Engineer: This site on a cytochrome c from Flavobacteriia is almost all loop. A binder has to fit an uneven patch of methionine, isoleucine and proline while accommodating the polar backbone and lysines around it.

The target sequence is: MVLFLQSCYYDELPADSGVLPTNVSFSQDVQRIFNVSCIGCHSGAIKLDLRSANSYQSLINGNYVLPNDATNSKLIKSLKGDGMAIMPPTGGLSNSDINTVIQWINEGAIKN

The starting minibinder, 72 residues long, is: SKEEEEMVKMKLAILRPILRPLHRRIMRLKREYARTGDEKVKKEVKRLEKIRLALFKIYMALADQYEDFANQ

Backbone model:
């Protein structure tokens, strides 16, 4: 159930997501997840490079994220194995890590 | 076809239990290297990372095929 961020003119964003993290930083929170879980394989030898210098642009150029729409974002579908082969194949991310990436996308997928 | 999709799903399912223990061994050795600085351990990590990358490329090719089925 995607929250309606665009529905609140001058209102704050909906806060009904429960225990999800807020104000997620790409450069610190999301990149940490990539560094721990993804760059062992996603480090320039294949089409998605998740090393810190290239990760944001790779995600945007590859259309892996739809800002404000984590549910339909290919990155999230891959992390959950939802109609896609699960990533990483070596063991899925924790729900906490997946929720962190979800929140970053739903907060606009900004390079923060 | 549905048969091709199930075959690709099965191949993906076979690769995951191969990749998972390989990855765990790499991570154990990386922690060992961090503690010891042992160059023999680092060399073994590099060897295993090449194997993991080769298997990961196969996994990615299969994942691309599976994604093609999901887009229909």
């Amino acid at each position: 159930m995607v929250l309606f961020l665009q529905s609140c003119y001058y209102d704050e964003l909906p806060a009904d997501s429960g225990v999800l993290p807020t104000n997620v930083s790409f450069s610190q929170d999301v990149q940490r997840i990539f560094n721990v879980s993804c760059i062992g394989c996603h480090s320039g030898a294949i089409k998605l490079d998740l090393r810190s210098a290239n990760s944001y642009q790779s995600l945007i150029n590859g259309n892996y994220v739809l800002p404000n729409d984590a549910t339909n974002s290919k990155l999230i579908k891959s992390l959950k194995g939802d109609g896609m082969a699960i990533m990483p194949p070596t063991g899925g991310l924790s729900n906490s890590d997946i929720n962190t990436v979800i929140q970053w996308i739903n907060e606009g997928a900004i390079k923060n | 076809s549905k048969e091709e999709e199930e075959m690709v799903k099965m191949k993906l399912a076979i690769l995951r239990p191969i990749l998972r223990p390989l990855h765990r061994r790499i991570m154990r050795l990386k922690r060992e290297y961090a503690r010891t600085g042992d160059e023999k351990v680092k060399k073994e990590v590099k060897r295993l990372e090449k194997i993991r990358l080769a298997l990961f490329k196969i996994y990615m090719a299969l994942a691309d095929q599976y994604e093609d089925f999901a887009n229909q």

How do the two meet?

Analyst: Every structure and binding outcome here is a computed prediction, not a measurement. The binder's first helix lays Leu12, Arg16, Leu19, Arg20 and His23 along the target loop from Ala85 to Thr90. On its second helix, Phe56 and Tyr59 meet that loop too, with Phe56 also reaching target Cys41, His42 and Ile46. Further along, binder Asp64 and Glu67 form salt bridges with target Lys47 and Lys74, respectively. Each variant is compared with the working design, the best so far.

Engineer: What happens with serine in place of the binder's Arg16 and phenylalanine in place of Arg52?

Analyst: The pair is a predicted loss. Arg16 normally rests against target Ile86 and Pro89, while Arg52, on the second helix, touches Cys41 and hydrogen-bonds to the Gly40 backbone. The variant has no reliable placement. Serine's short reach or phenylalanine's inability to donate that bond could be responsible.

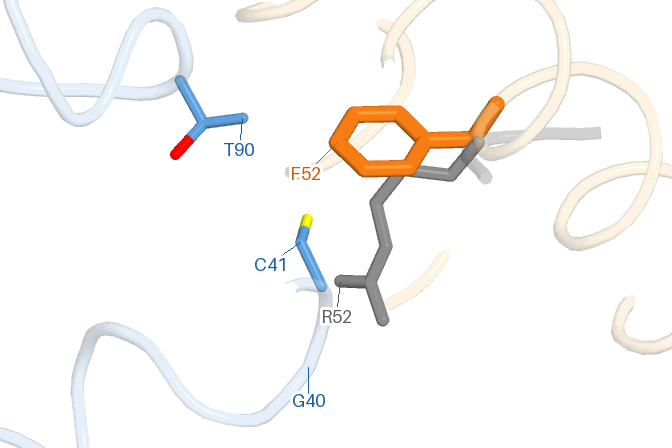
Phenylalanine in place of Arg52 near target Gly40, Cys41 and Thr90, with the old side chain gray, the new one orange and target residues blue. The close-ups each come from a single predicted structure, whose polar contacts are dashed; the description keeps to bonds found in a majority of the models.

Engineer: And glutamine in place of Phe56?

Analyst: That is predicted to be deleterious. The ring lies among target Cys41, His42, Ile46, Met87 and Pro89, and with glutamine the binding arrangement becomes uncertain. A polar amide may be poorly suited to these largely nonpolar surroundings.

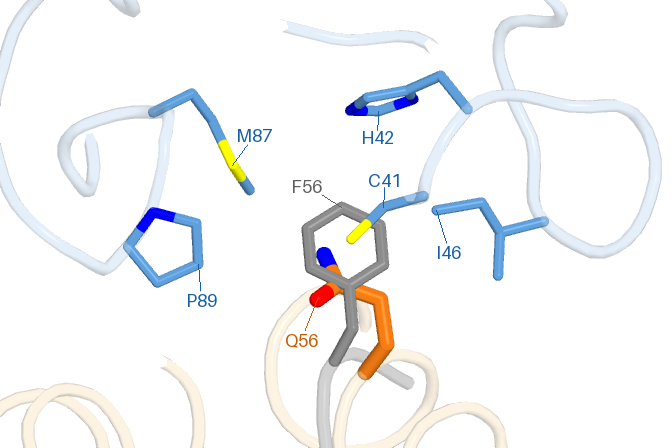
Glutamine in place of Phe56, with target Cys41, His42, Ile46, Met87 and Pro89.

Engineer: What about leucine in place of both Arg16 and Phe56?

Analyst: Together they are predicted to be neutral, so neither is kept. Leu16 preserves the contacts with target Ile86 and Pro89, whereas Leu56 only grazes Cys41, Pro89 and Thr90. Other second-helix contacts loosen, though binder Glu67 gains a salt bridge to target Lys47. The ring appears dispensable, at least in this combination.

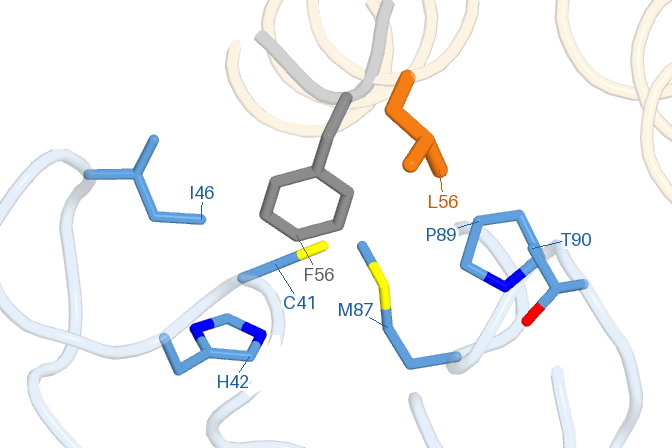
Leucine in place of Phe56, with target Cys41, His42, Ile46, Met87, Pro89 and Thr90.

Engineer: How does tyrosine in place of His23 fare, with methionine in place of Phe56?

Analyst: The combination is computed to be unfavorable. His23 ordinarily touches target Thr90, and the variant gives no dependable geometry for either new side chain. Tyrosine might be too bulky there, but its effect is not isolated.

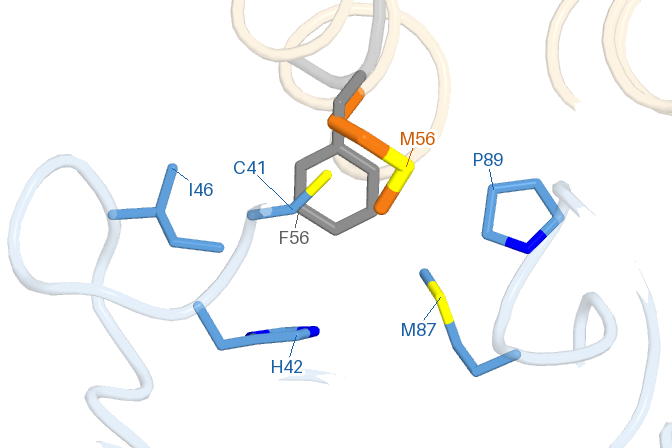
Methionine in place of Phe56, overlaid on the earlier pose beside target Cys41, His42, Ile46, Met87 and Pro89.

Engineer: Suppose there is valine in place of Leu12 and phenylalanine in place of Tyr59?

Analyst: A loss is predicted. Both original residues contact target Ala85, and Tyr59 also lies against Met87 and Pro89 and hydrogen-bonds to the Ile86 backbone. The variant cannot be placed with confidence. Phenylalanine lacks the hydroxyl for that bond, a plausible cause, although the shorter valine may contribute.

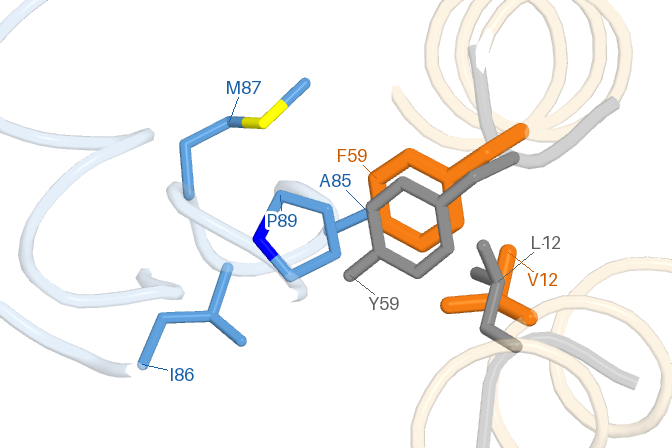
Phenylalanine in place of Tyr59 and valine in place of Leu12, with target Ala85, Ile86, Met87 and Pro89.

Engineer: What if tyrosine in place of Leu19 accompanies methionine in place of Phe56?

Analyst: This is predicted to be tolerated, without displacing the working design. Tyr19 keeps leucine's contact with target Pro89 and adds Thr90. Met56 retains Cys41, Met87 and Pro89 but gives up His42 and Ile46. That casts suspicion on Tyr23 in the earlier pairing, unless Tyr19 is compensating here.

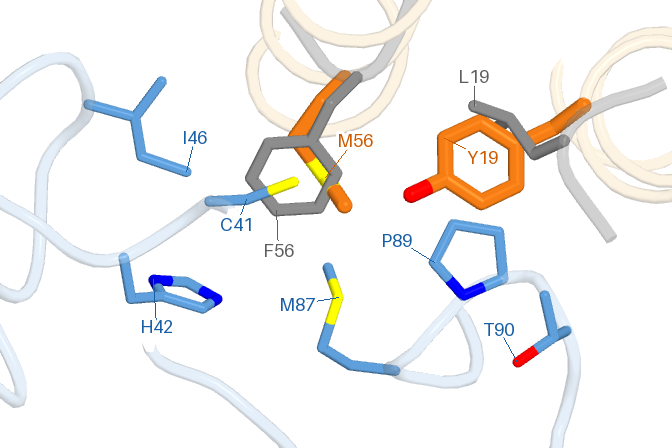
Methionine in place of Phe56 and tyrosine in place of Leu19, with target residues including Cys41, Met87, Pro89 and Thr90.

Engineer: And glutamate in place of Tyr59?

Analyst: It is predicted to be damaging, and no clear bound arrangement emerges. Glutamate removes the ring that covers target Ala85, Met87 and Pro89, and probably puts a charge where shedding water is costly.

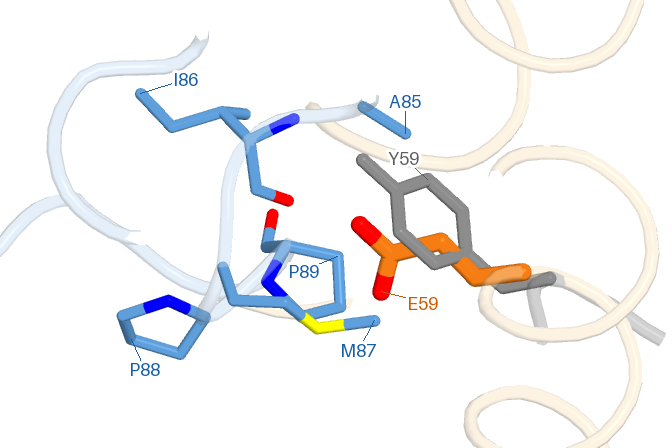
Glutamate in place of Tyr59, overlaid on the earlier pose beside target Ala85 through Pro89.

Engineer: What comes of phenylalanine in place of His23 with asparagine in place of Asp64?

Analyst: The result is a predicted loss, with an unresolved interface. Neutral asparagine cannot keep the salt bridge to target Lys47, and phenylalanine offers no polar partner to Thr90. Either could matter.

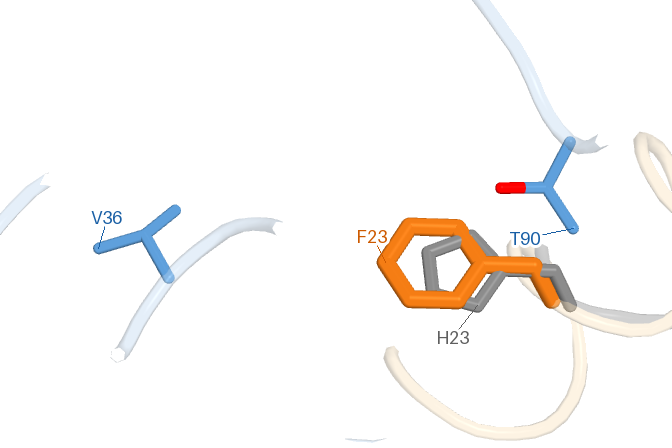
Phenylalanine in place of His23, overlaid on the earlier pose with target Val36 and Thr90.

Engineer: How about alanine in place of Lys57, on the second helix?

Analyst: That is predicted to be neutral, and the starting sequence remains the working design. Lysine leans on target Ile46, which alanine scarcely reaches, suggesting that the long, charged side chain contributes little overall.

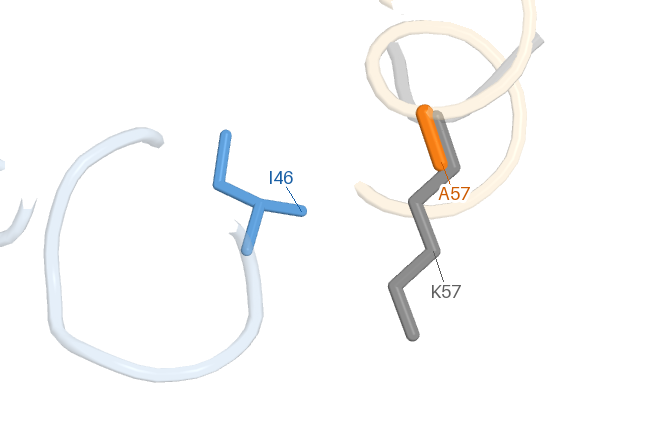
Alanine in place of Lys57 beside target Ile46, with the old binder overlaid on the new pose.

Engineer: What does glycine in place of Phe56 do?

Analyst: It brings a predicted gain and enters the working design. Gly56 only brushes target Cys41 and Ile46, surrendering the ring's broad contacts. Meanwhile binder Leu53 picks up Ile46, and binder Met60 trades Met87 for Lys47. Removing the side chain may let neighbors settle differently, but glycine usually destabilizes helices, and the contacts do not fully explain the gain.

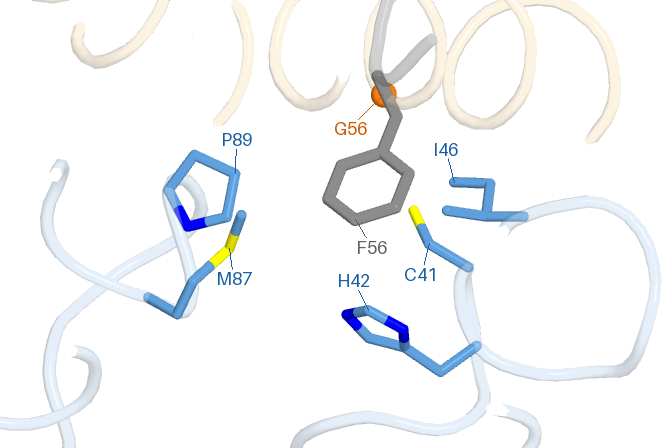
Glycine in place of Phe56, with target Cys41, His42, Ile46, Met87 and Pro89.

Engineer: What about glutamate in place of the binder's Lys46 and glutamine in place of Met60, both on the second helix?

Analyst: They are predicted to be beneficial, and both carry forward. Binder position 46 has no persistent target contact before or after. Gln60 keeps methionine's contact with target Ile46 but drops Lys47, and binder Leu53 loses Ile46. Contacts offer no clear explanation, and neither substitution can take sole credit.

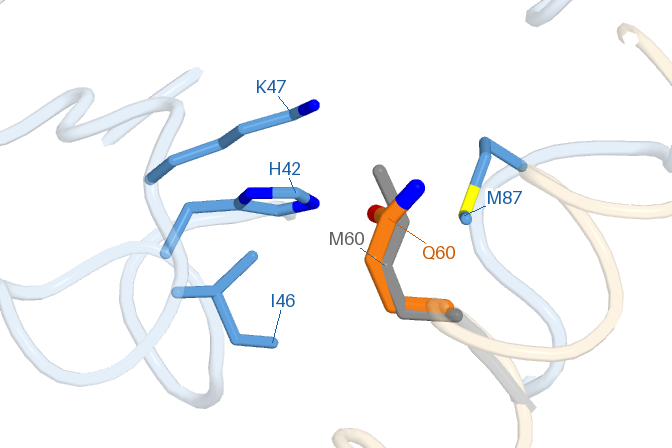
Glutamine in place of Met60, with target His42, Ile46, Lys47 and Met87.

Engineer: And asparagine in place of His23, together with valine in place of Lys57?

Analyst: This variant is computed to be favorable and becomes the working design. Asn23 maintains the contact with target Thr90. Val57 meets Ile46, where lysine by this stage touches both Ala45 and Ile46. A compact amide beside threonine and a hydrocarbon beside isoleucine are plausible matches, though their contributions cannot be separated.

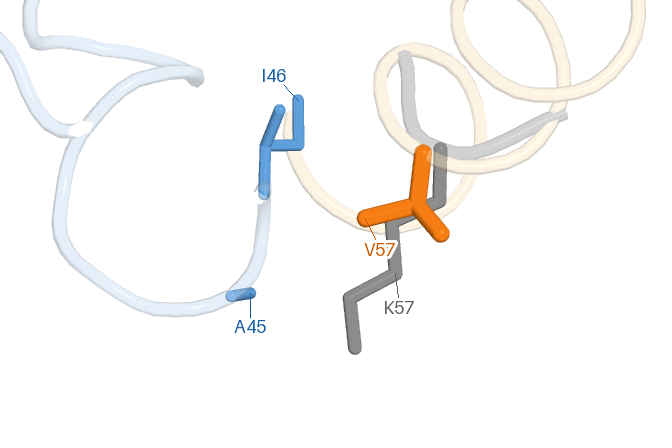
Valine in place of Lys57, with target Ala45 and Ile46.

Engineer: How does isoleucine in place of Gln60 fare?

Analyst: It gives a large predicted loss. Isoleucine keeps target Ile46 and adds His42 and Met87, while binder Glu67 gains Met84, so the added contacts do not account for the outcome. Perhaps this position suits a flexible or polar side chain better than a branched hydrocarbon.

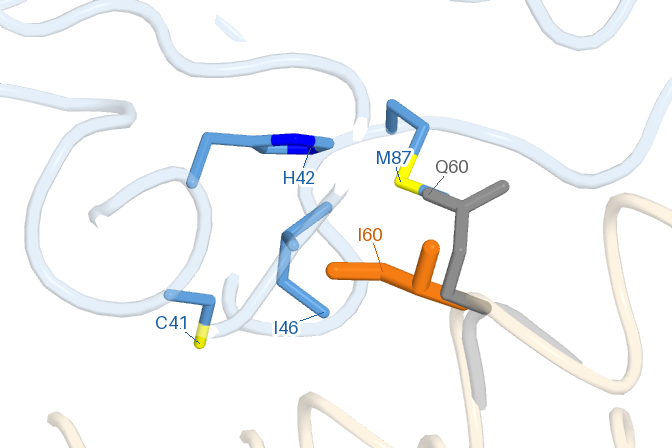
Isoleucine in place of Gln60, with target Cys41, His42, Ile46 and Met87.

Engineer: And leucine in place of Tyr59?

Analyst: That is predicted to be severely damaging, leaving no trustworthy placement. Leucine is hydrophobic, but its side chain cannot hydrogen-bond to the target's Ile86 backbone or spread a flat face over Met87 and Pro89. The substitutions here collectively suggest that ring and hydroxyl work together.

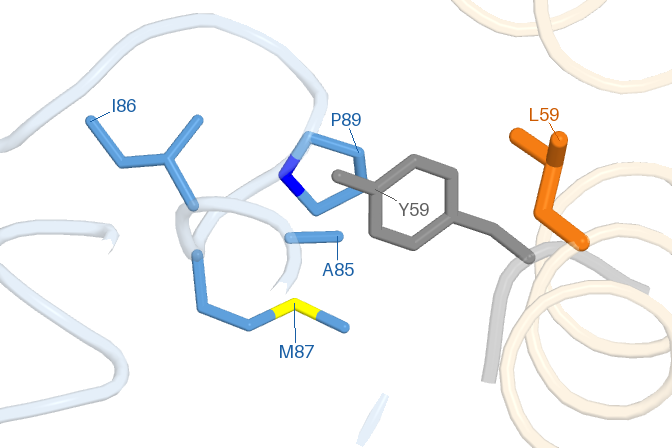
Leucine in place of Tyr59, with target Ala85, Ile86, Met87 and Pro89.

Engineer: What follows from glutamine in place of Leu19 and tyrosine in place of Leu53?

Analyst: The pair is computed to be strongly unfavorable. Leu19 now touches target Pro89 and Thr90, and glutamine keeps only Pro89. On the second helix, Tyr53 retains Cys41 and adds contact with Ala45, including a backbone hydrogen bond. Lost nonpolar cover on the proline may outweigh that bond, or tyrosine may itself fit poorly.

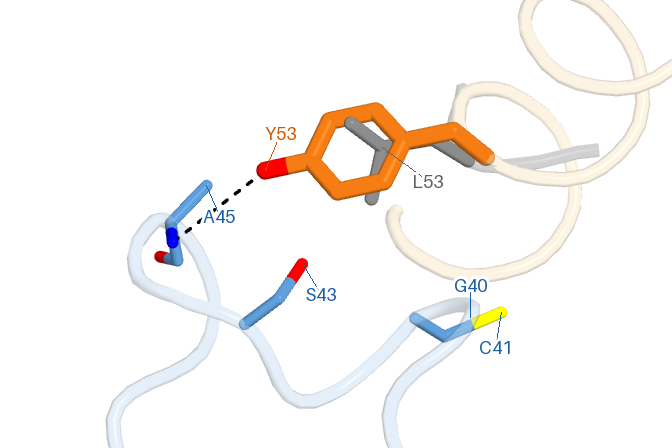
Tyrosine in place of Leu53, with target Gly40, Cys41, Ser43 and Ala45.

Engineer: What about aspartate in place of Arg16 with leucine in place of Gln60?

Analyst: A large loss is predicted, and the binder's position becomes uncertain. Aspartate reverses the charge and shortens the chain lying along target Ile86 and Pro89. Leucine puts another branched hydrocarbon where glutamine meets Ile46. Either or both may be responsible.

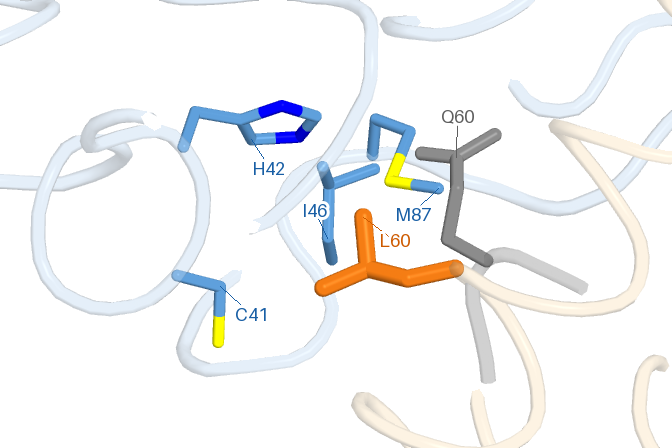
Leucine in place of Gln60, with target Cys41, His42, Ile46 and Met87.

Engineer: And asparagine in place of Leu19?

Analyst: It is predicted to be highly deleterious. Asparagine still reaches target Pro89 and Thr90, but binder Arg16 loses Ile86. Alongside the tyrosine and glutamine variants, this suggests that position 19 needs a substantial nonpolar surface against the proline.

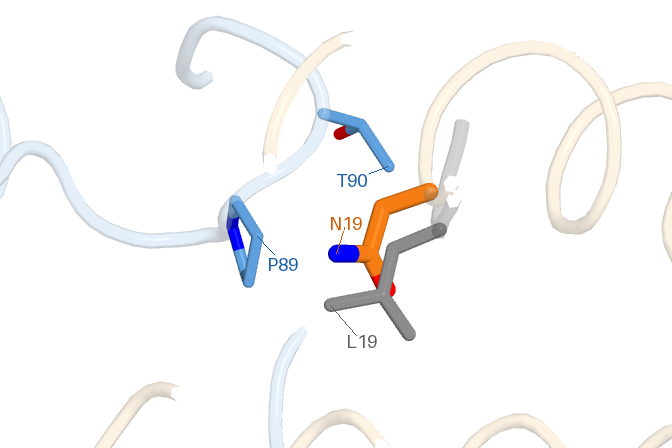
Asparagine in place of Leu19, with target Pro89 and Thr90.

Engineer: Which design comes out best overall?

Analyst: The working design with Asn23, Glu46, Gly56, Val57 and Gln60, a large predicted gain over the start with a confidently modelled interface.

Its sequence is: SKEEEEMVKMKLAILRPILRPLNRRIMRLKREYARTGDEKVKKEVERLEKIRLALGVIYQALADQYEDFANQ

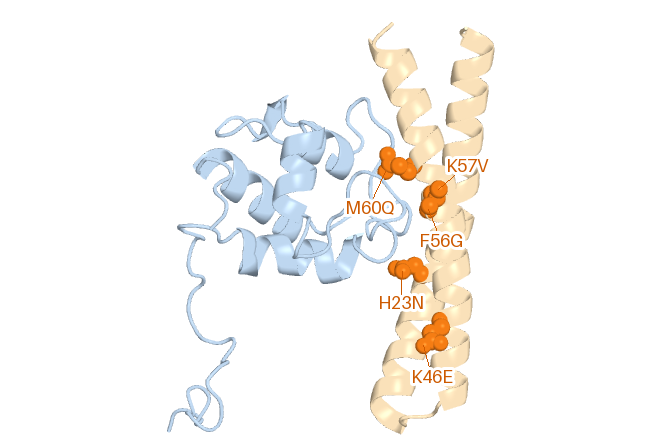
The final complex, with the target pale blue, the binder pale orange and side chains that differ from the start as orange spheres.

Engineer: So what does this target want from a binder?

Analyst: The predictions favor nonpolar cover over the target's Ala85 to Thr90 loop, with binder Tyr59 supplying a ring and a hydrogen bond to the Ile86 backbone. Binder Leu12, Arg16 and Leu19 extend that cover, while Arg20 and a small polar Asn23 meet target Thr90. On the second helix, they favor glycine at 56, with Leu53 against target Cys41, and Val57 and a flexible Gln60 against target Ile46. Binder Tyr66 touches target Met84, and Glu67 pairs with target Lys74.

They argue against replacing Tyr59, against amides at 19 or 56, and against branched hydrocarbons at 60. With less certainty, since the evidence comes from paired substitutions, they also disfavor short polar residues at 16 and large aromatics at 23. Extra contact alone does not ensure a predicted gain.